User: The target is a putative pterin-4-alpha-carbinolamine dehydratase from Nocardioidaceae: MGETLSDQQVHDAGLSGWALRDDALHLHCATGDFATGLALVNEVGAAAEDANHHPDIDLRYGEVTIRLSSHDVGGVSERDVALARRISELAAGAGVKTTAG

The starting antibody Fv, numbered sequentially along each chain, is: VH: QVQLPESGPRLVKPSETLSLTCSVSGESISIDLARWTWIRQHPGKGLEWIGNIFFDGDTNYSPSLKTRLTISIDTSKNQFYLRLNSATAADTAVYYCARRRWTYDEESEFWKLSAVWGQGTTVTVSS VL: DIVMTQSPLSLPVTPGEPASISCRSSQSLVTPLGIKRIDWYLQKPGQSPQLLIYLASNRASGVPDRFSGSGSGTYFTLKISRVEAEDVGVYYCMQSSPTLYTFGQGTKVEIK

Predicted complex (target, then binder):
Amino acid sequence: MGETLSDQQVHDAGLSGWALRDDALHLHCATGDFATGLALVNEVGAAAEDANHHPDIDLRYGEVTIRLSSHDVGGVSERDVALARRISELAAGAGVKTTAG
Amino acid sequence: QVQLPESGPRLVKPSETLSLTCSVSGESISIDLARWTWIRQHPGKGLEWIGNIFFDGDTNYSPSLKTRLTISIDTSKNQFYLRLNSATAADTAVYYCARRRWTYDEESEFWKLSAVWGQGTTVTVSS
Amino acid sequence: DIVMTQSPLSLPVTPGEPASISCRSSQSLVTPLGIKRIDWYLQKPGQSPQLLIYLASNRASGVPDRFSGSGSGTYFTLKISRVEAEDVGVYYCMQSSPTLYTFGQGTKVEIK
Repeated sequence: MGETLSDQQVHDAGLSGWALRDDALHLHCATGDFATGLALVNEVGAAAEDANHHPDIDLRYGEVTIRLSSHDVGGVSERDVALARRISELAAGAGVKTTAG
Repeated sequence: QVQLPESGPRLVKPSETLSLTCSVSGESISIDLARWTWIRQHPGKGLEWIGNIFFDGDTNYSPSLKTRLTISIDTSKNQFYLRLNSATAADTAVYYCARRRWTYDEESEFWKLSAVWGQGTTVTVSS
Repeated sequence: DIVMTQSPLSLPVTPGEPASISCRSSQSLVTPLGIKRIDWYLQKPGQSPQLLIYLASNRASGVPDRFSGSGSGTYFTLKISRVEAEDVGVYYCMQSSPTLYTFGQGTKVEIK
């Protein structure tokens, strides 16, 4: 368990493509079709299970939105940053364009 | 242009710690989606992945070396390091540092992978 | 641990002819997104390795189009459509799972 990271600590983590707002990290994935989105959700889910830390995920026809926060500390923790980096790598490897959501 | 020279003692006595430095020039080590990597090659043999570090300090280690291995990073010096404890003759090899990085190309709207390797440094473990 | 097995280990070639190297993994390298986590490297004599192909079939920057990669599941192939003298060296496949990379043993390509 960590403590909530300050806004400066989150910004210093250098998570390209993630936006910090409402005490959470947000990522938008332009998946283009439902099958790609579902497959991305499955890979993100596997990474979350491995980390024992879970995002909120919104799967739509051509996009996936991912939200990471640590409810036990009421904000963004090191667990969120670590999983966000893994998710960014998954999206890059899959050729999925990401923007701050 | 990015360069990754390796440095450190070329001769290590058995049971001592093998320590190497990779000095990164031409780019910041504090970039996301880059894996700062150590790889070695035993005499007359193939490539063996040792491990990697990300700029935030997170690491992955080869299971066969994990109990003796530490990889660390100093972003202020633009360097990352290899320490391998309890060296034996089996650790004699050419050691490479490398960077594997994803970059989004805005023009093509496509992710591209690149890899840059250092020139390698030979470390001999011998009495 | 994923074991990567290359075949052949030694490949004498005649310039101008095609060459093919295979790599077999002990488990599938294909992710749910269909991404094939295998790269190919070439180490020319006296040089550091260089990336040729990433994610099974993508040529790295500057790599000639005579090099191509293919495969799925546990079996992958690197092909050189017409071997040139500068293509000699040792070729390695590497699986690139997020937490562990593993090289094959290498295939030495030399002019016969």

Model: All structures here are modelled, and binding effects are predicted from them rather than measured.

User: Does binding get worse or better with heavy-chain F to R at position 55 plus light-chain L to M at position 33?

Model: Worse, by prediction. Heavy-chain R55 replaces packing against target A13 with a hydrogen bond to its backbone, but puts positive charge beside target R85, which loses its salt bridges to heavy-chain D56 and D58. Light-chain M33 loses leucine's contacts with target E43. Either swap could be responsible.

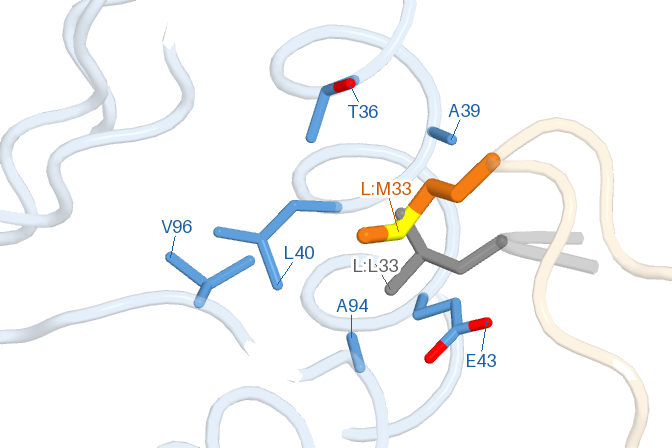
Light-chain L to M at position 33, old side chain gray and new orange, with target residues including A39, L40 and E43 in blue. Each close-up shows one of several predicted models, with close polar atoms joined by dashes; the description keeps to bonds found in a majority of the models.

User: Could heavy-chain F to S at position 55 boost binding?

Model: Yes, it boosts predicted binding, and this becomes the best design so far. Where phenylalanine rests against target A13, serine hydrogen-bonds to that residue's backbone, and heavy-chain D56 now touches target V81. A small polar side chain seems to suit this helix end.

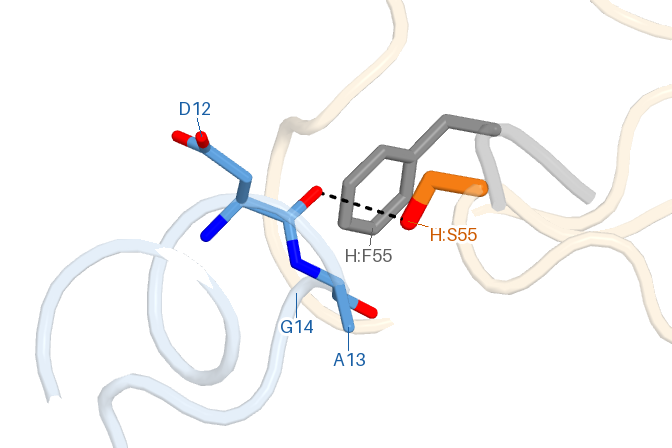
Heavy-chain F to S at position 55, with target D12, A13 and G14.

User: Should I expect heavy-chain L to I at position 33 with light-chain L to S at position 33 to leave binding intact, or change it?

Model: Expect a change, much for the worse. Heavy-chain I33 still meets target S88 and E89. Light-chain S33 hydrogen-bonds to the backbone of target A94 but gives up A39, L40 and E43, and the pose shifts. Lost hydrophobic packing is a plausible cause, though neither swap is isolated.

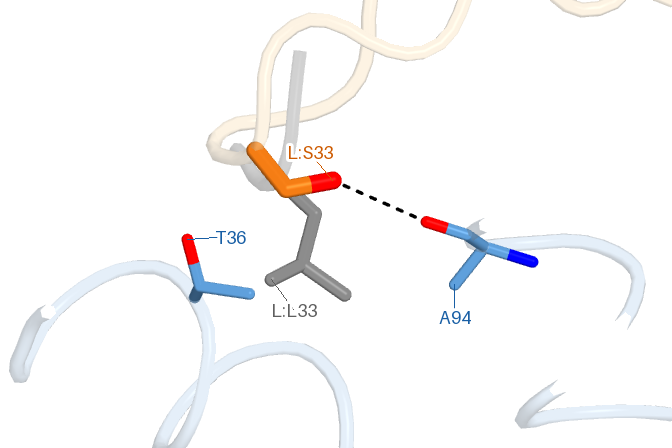
Light-chain L to S at position 33, with target T36 and A94 and the old binder overlaid on the new pose.

User: Would heavy-chain D to L at position 32 and W to H at position 111 loosen the binder's hold?

Model: Yes, the modelled hold loosens greatly. Heavy-chain L32 trades a hydrogen bond to target S16 for packing against G14, L15 and R85. The smaller heavy-chain H111 keeps target A92 but loses G95 and the hydrogen bond to the V96 backbone. Both losses may matter.

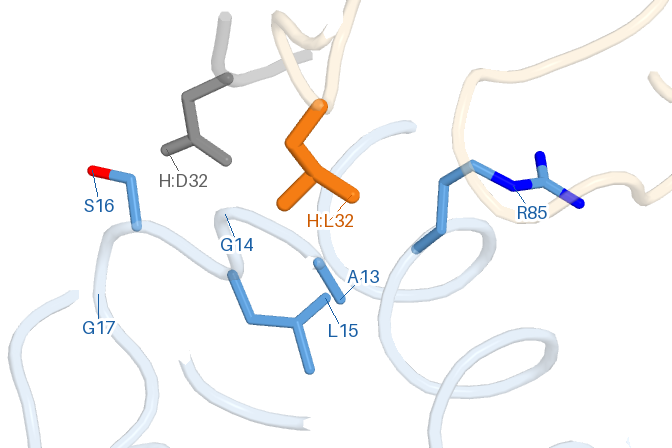
Heavy-chain D to L at position 32, with target G14, L15, S16 and R85.

User: What would you expect from heavy-chain W to F at position 102?

Model: Expect much weaker binding. Tryptophan lies against target A92 and G93, small residues that plausibly leave room for a broad ring. The phenylalanine variant cannot be placed reliably, so its contacts are unknown.

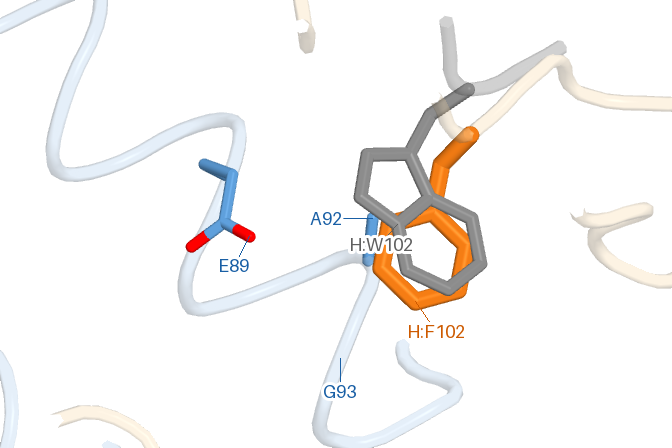
Heavy-chain W to F at position 102, with target E89, A92 and G93.

User: Is binding worse or better with heavy-chain F to L at position 54?

Model: Far worse, the prediction says. Phenylalanine sits against target R85 and E89, and an aromatic face can pair with arginine in a way leucine cannot. That explanation is tentative, because this variant's placement is uncertain.

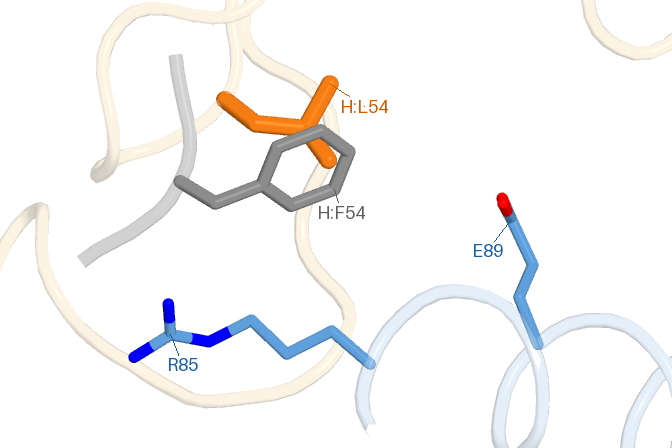
Heavy-chain F to L at position 54, with target R85 and E89.

User: Could heavy-chain S to Y at position 55 strengthen binding?

Model: No, it reduces predicted binding. Tyrosine keeps the hydrogen bond to the backbone of target A13 and adds packing there, so the contacts alone do not explain the drop. Since phenylalanine also trails serine, bulk may be unwelcome here.

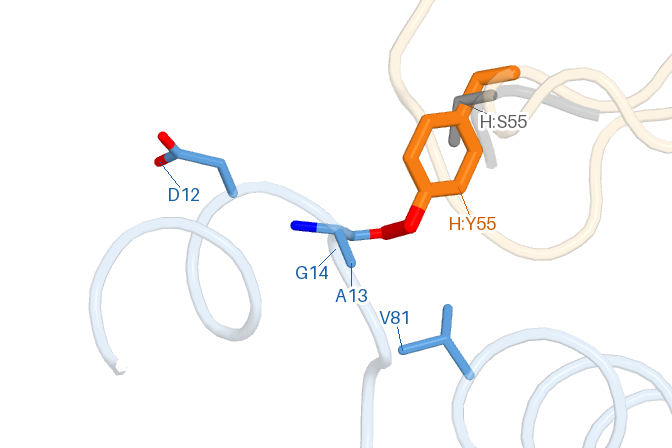
Heavy-chain S to Y at position 55, with target D12, A13 and V81.

User: Do heavy-chain R to L at position 35 and S to R at position 55 leave binding intact, or change it?

Model: They change predicted binding greatly, for the worse. Heavy-chain position 35 loses its salt bridge to target E89, and position 55 its hydrogen bond to target A13. In a shifted pose, the leucine meets target Y61 and the new arginine sits near target R60, a like charge. Poorer charge matching probably contributes.

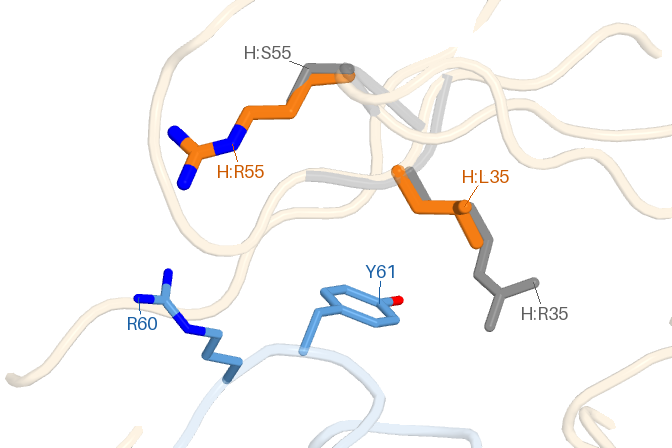
Heavy-chain R to L at position 35 and S to R at position 55, with target R60 and Y61 and the old binder overlaid on the new pose.

User: Would you expect heavy-chain D to R at position 56 with light-chain T to N at position 31 to loosen the hold?

Model: Yes, the computed hold is far looser. The binder adopts a different pose: heavy-chain position 56 leaves target V81 and R85 for a salt bridge with E63, while light-chain position 31 hydrogen-bonds to target T36 instead of E43. Reversing a charge that pairs with target R85 may help dislodge it.

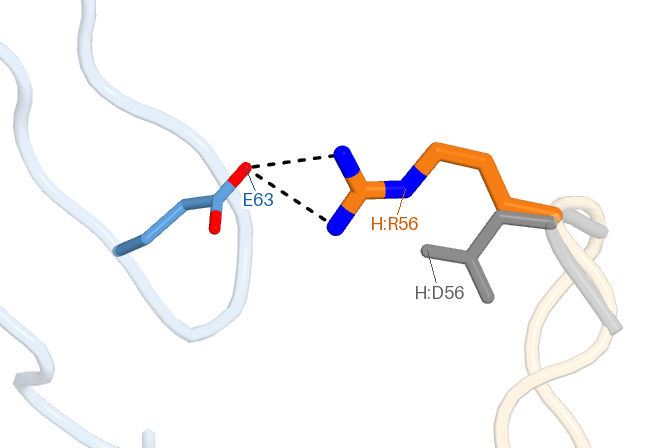
Heavy-chain D to R at position 56, with target E63 and the old binder overlaid on the new pose.

User: What would you expect from heavy-chain Y to D at position 104 and W to Y at position 111?

Model: Expect weaker binding. Heavy-chain D104 turns packing against target K97 into a salt bridge, but heavy-chain Y111 keeps only target A92, losing G95 and the V96 backbone bond. Heavy-chain D58 also loses its bridge to target R85. The new charge pair apparently cannot cover these losses.

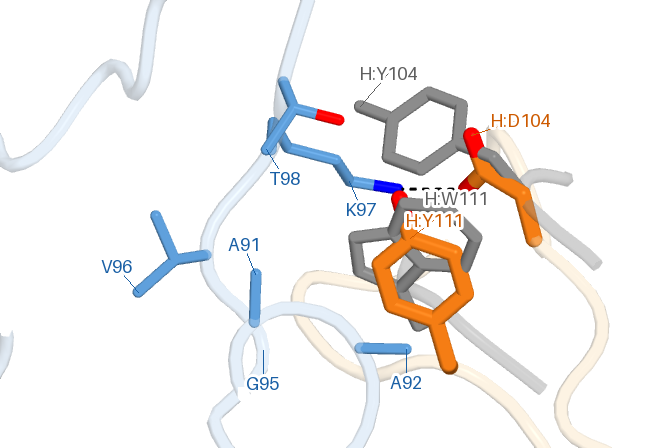
Heavy-chain Y to D at position 104 and W to Y at position 111, with target A92, G95, V96 and K97.

User: Does binding get worse or better with heavy-chain S to Y at position 30 and light-chain P to R at position 32?

Model: Much worse, as modelled. Heavy-chain Y30 extends serine's hydrogen bonding from the target D12 backbone to A13 and leans on both, while heavy-chain S55 loses its own bond there. Light-chain R32 only grazes target E43, where proline packs. Either larger side chain might disturb the fit.

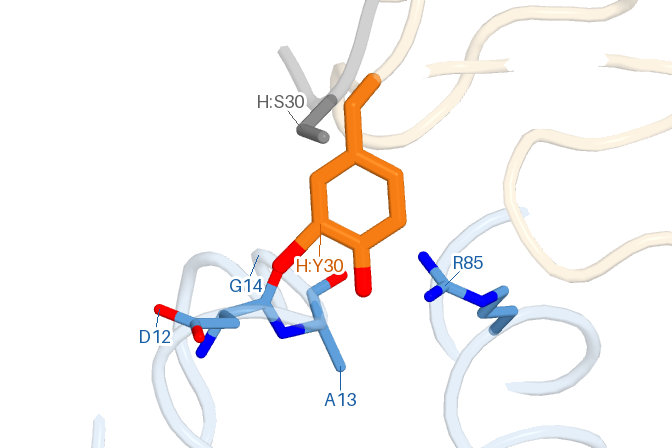
Heavy-chain S to Y at position 30, with target D12, A13 and G14.

User: Could heavy-chain S to T at position 30 and D to E at position 58 boost binding?

Model: Yes, predicted binding improves, and both swaps join the best design so far. Heavy-chain T30 rests against target D12 instead of hydrogen-bonding to its backbone, and heavy-chain E58 keeps the salt bridge to target R85. The added methyl or the longer acid may fit better, although light-chain R37 loses its bridge to target E43.

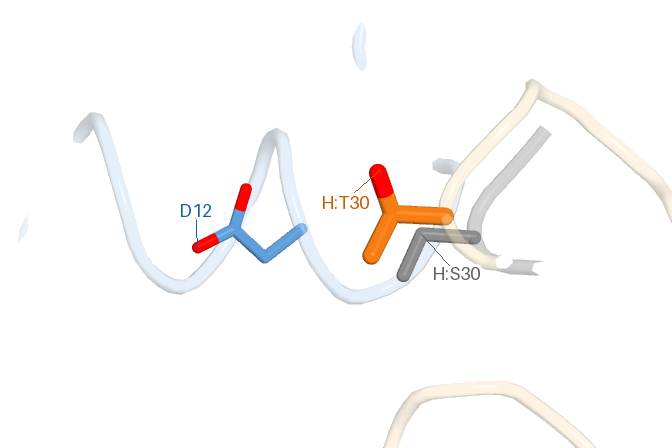
Heavy-chain S to T at position 30, with target D12.

User: Should light-chain I to L at position 38 and S to L at position 97 leave binding intact, or change it?

Model: Expect a large change for the worse. Neither position touches the target consistently, before or after. Yet heavy-chain T30 and S55 lose contacts with target D12, and heavy-chain F54 moves from target R85 to R86, suggesting an indirect effect through loop shape.

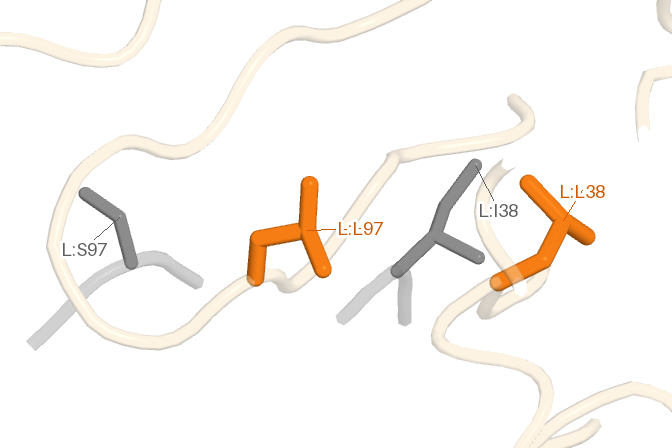
Light-chain I to L at position 38 and S to L at position 97, with no target residue close enough to draw.

User: Would heavy-chain S to T at position 108 and E to D at position 109 loosen the hold?

Model: Yes, the predicted hold loosens sharply. Neither original residue has a lasting target contact, nor does the threonine. Heavy-chain D109 gains a salt bridge to target K97, while heavy-chain T30 loses target D12. These contacts hardly explain so large a drop.

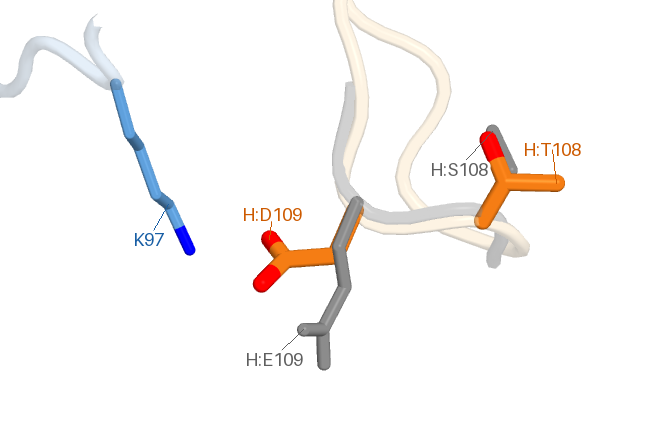
Heavy-chain S to T at position 108 and E to D at position 109, with target K97.

User: What would you expect from heavy-chain E to D at position 109 alone?

Model: Expect much weaker binding again, so this swap is enough by itself. The bridge to target K97 again forms, while heavy-chain E58 loses its bridge to target R85. Perhaps the shorter acid strains its loop, but the contacts do not establish that.

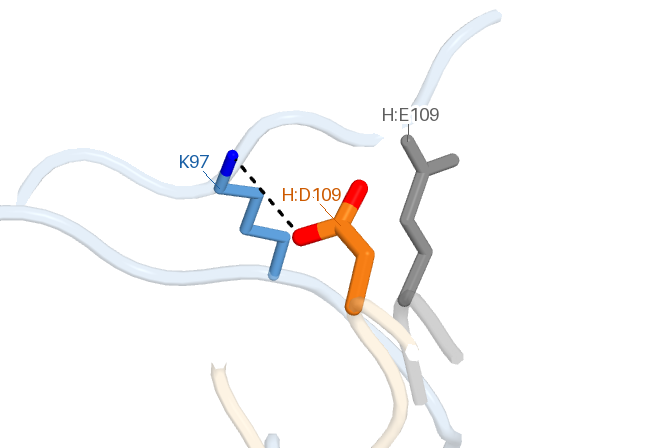
Heavy-chain E to D at position 109, with target K97.

User: Is binding worse or better with light-chain P to S at position 32?

Model: Worse, according to the prediction. Serine replaces proline's packing against target E43 with hydrogen bonds from both its backbone and its side chain. Proline's rigidity may be worth more to this loop than those bonds.

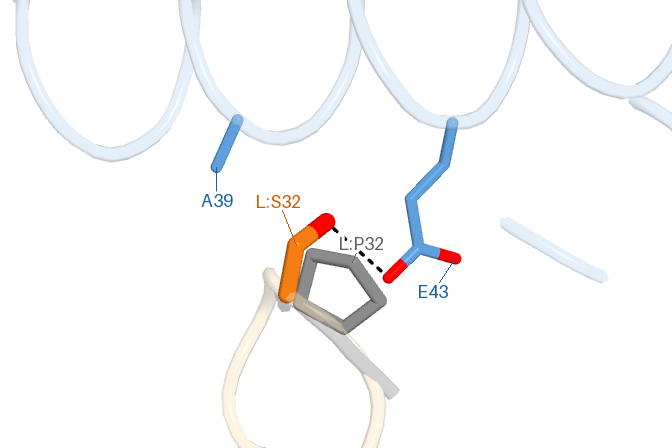
Light-chain P to S at position 32, with target A39 and E43.

User: Could light-chain L to I at position 33 increase affinity?

Model: No, computed affinity falls steeply. Leucine nestles among target A39, L40, E43 and A94, with its backbone hydrogen-bonded to E43, whereas isoleucine reaches only target T36. Both are hydrophobic, so the site appears to select for leucine's shape.

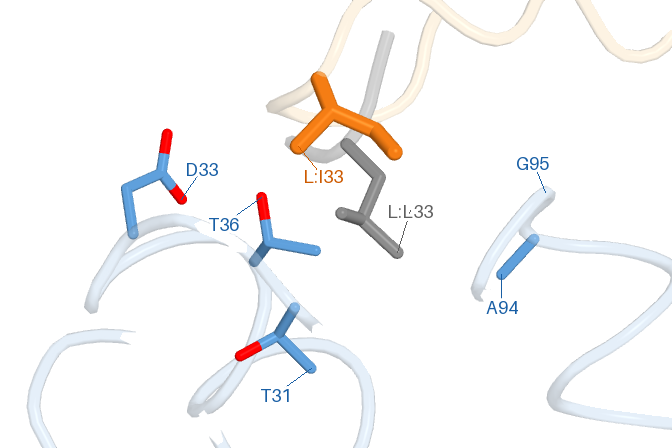
Light-chain L to I at position 33, with target T36 and A94 and the old binder overlaid on the new pose.

User: Do light-chain V to L at position 30 and R to Y at position 37 leave binding intact, or change it?

Model: They change predicted binding for the better, and both are kept. Light-chain position 30 has no consistent target contact with either residue, and position 37 only brushes target L90 before and after. The contacts do not explain the gain, though better internal support for the loop is possible.

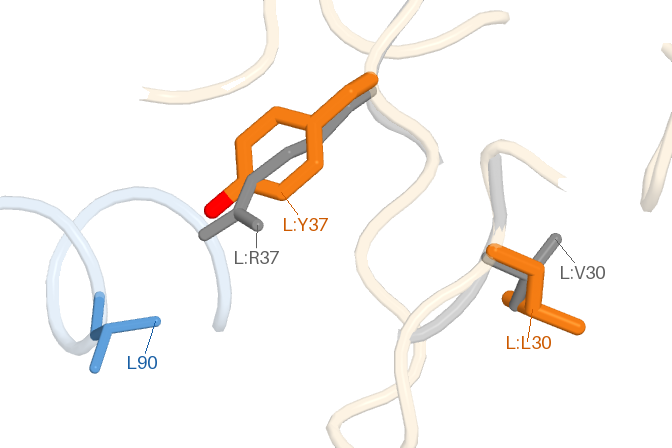
Light-chain V to L at position 30 and R to Y at position 37, with target L90.

User: Which design is best overall?

Model: That last variant, whose sequence is: VH: QVQLPESGPRLVKPSETLSLTCSVSGESITIDLARWTWIRQHPGKGLEWIGNIFSDGETNYSPSLKTRLTISIDTSKNQFYLRLNSATAADTAVYYCARRRWTYDEESEFWKLSAVWGQGTTVTVSS VL: DIVMTQSPLSLPVTPGEPASISCRSSQSLLTPLGIKYIDWYLQKPGQSPQLLIYLASNRASGVPDRFSGSGSGTYFTLKISRVEAEDVGVYYCMQSSPTLYTFGQGTKVEIK

It carries heavy-chain T30, S55 and E58 with light-chain L30 and Y37. Its predicted binding is far better than the starting design's, and its interface is modelled with confidence.

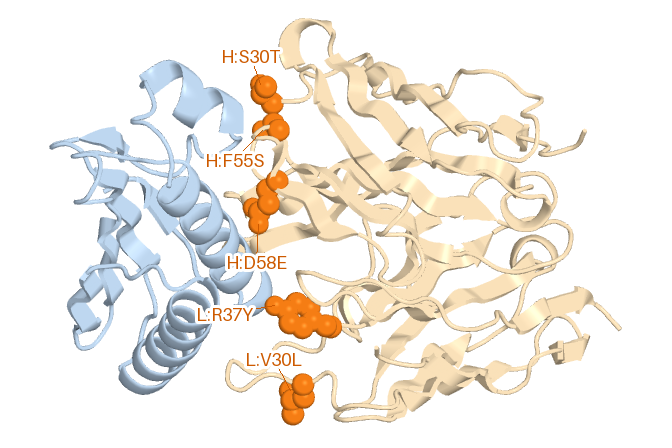
The final complex, target pale blue and binder pale orange, with side chains that differ from the start as orange spheres.

User: What does this target want from a binder?

Model: Along the target helix bearing R85 and E89, the predictions favor matched charges: acids at heavy-chain 56 and 58 and arginine at 35, with an aromatic ring at 54. Near target D12 to S16, they favor compact polar residues, namely heavy-chain T30, D32 and S55.

Across target A92 to V96, they favor broad tryptophan rings at heavy-chain 102 and probably 111, with heavy-chain Y104 and E106 meeting target K97. Around target E43, they favor a hydrogen-bonding threonine at light-chain 31, proline at 32 and specifically leucine at 33.

They disfavor positive charge near target R85, bulk at heavy-chain 55, smaller replacements for the interface aromatics, and aspartate at heavy-chain 109. An extra salt bridge or hydrogen bond does not by itself improve predicted binding, and even conservative swaps away from the contacts can cost a great deal.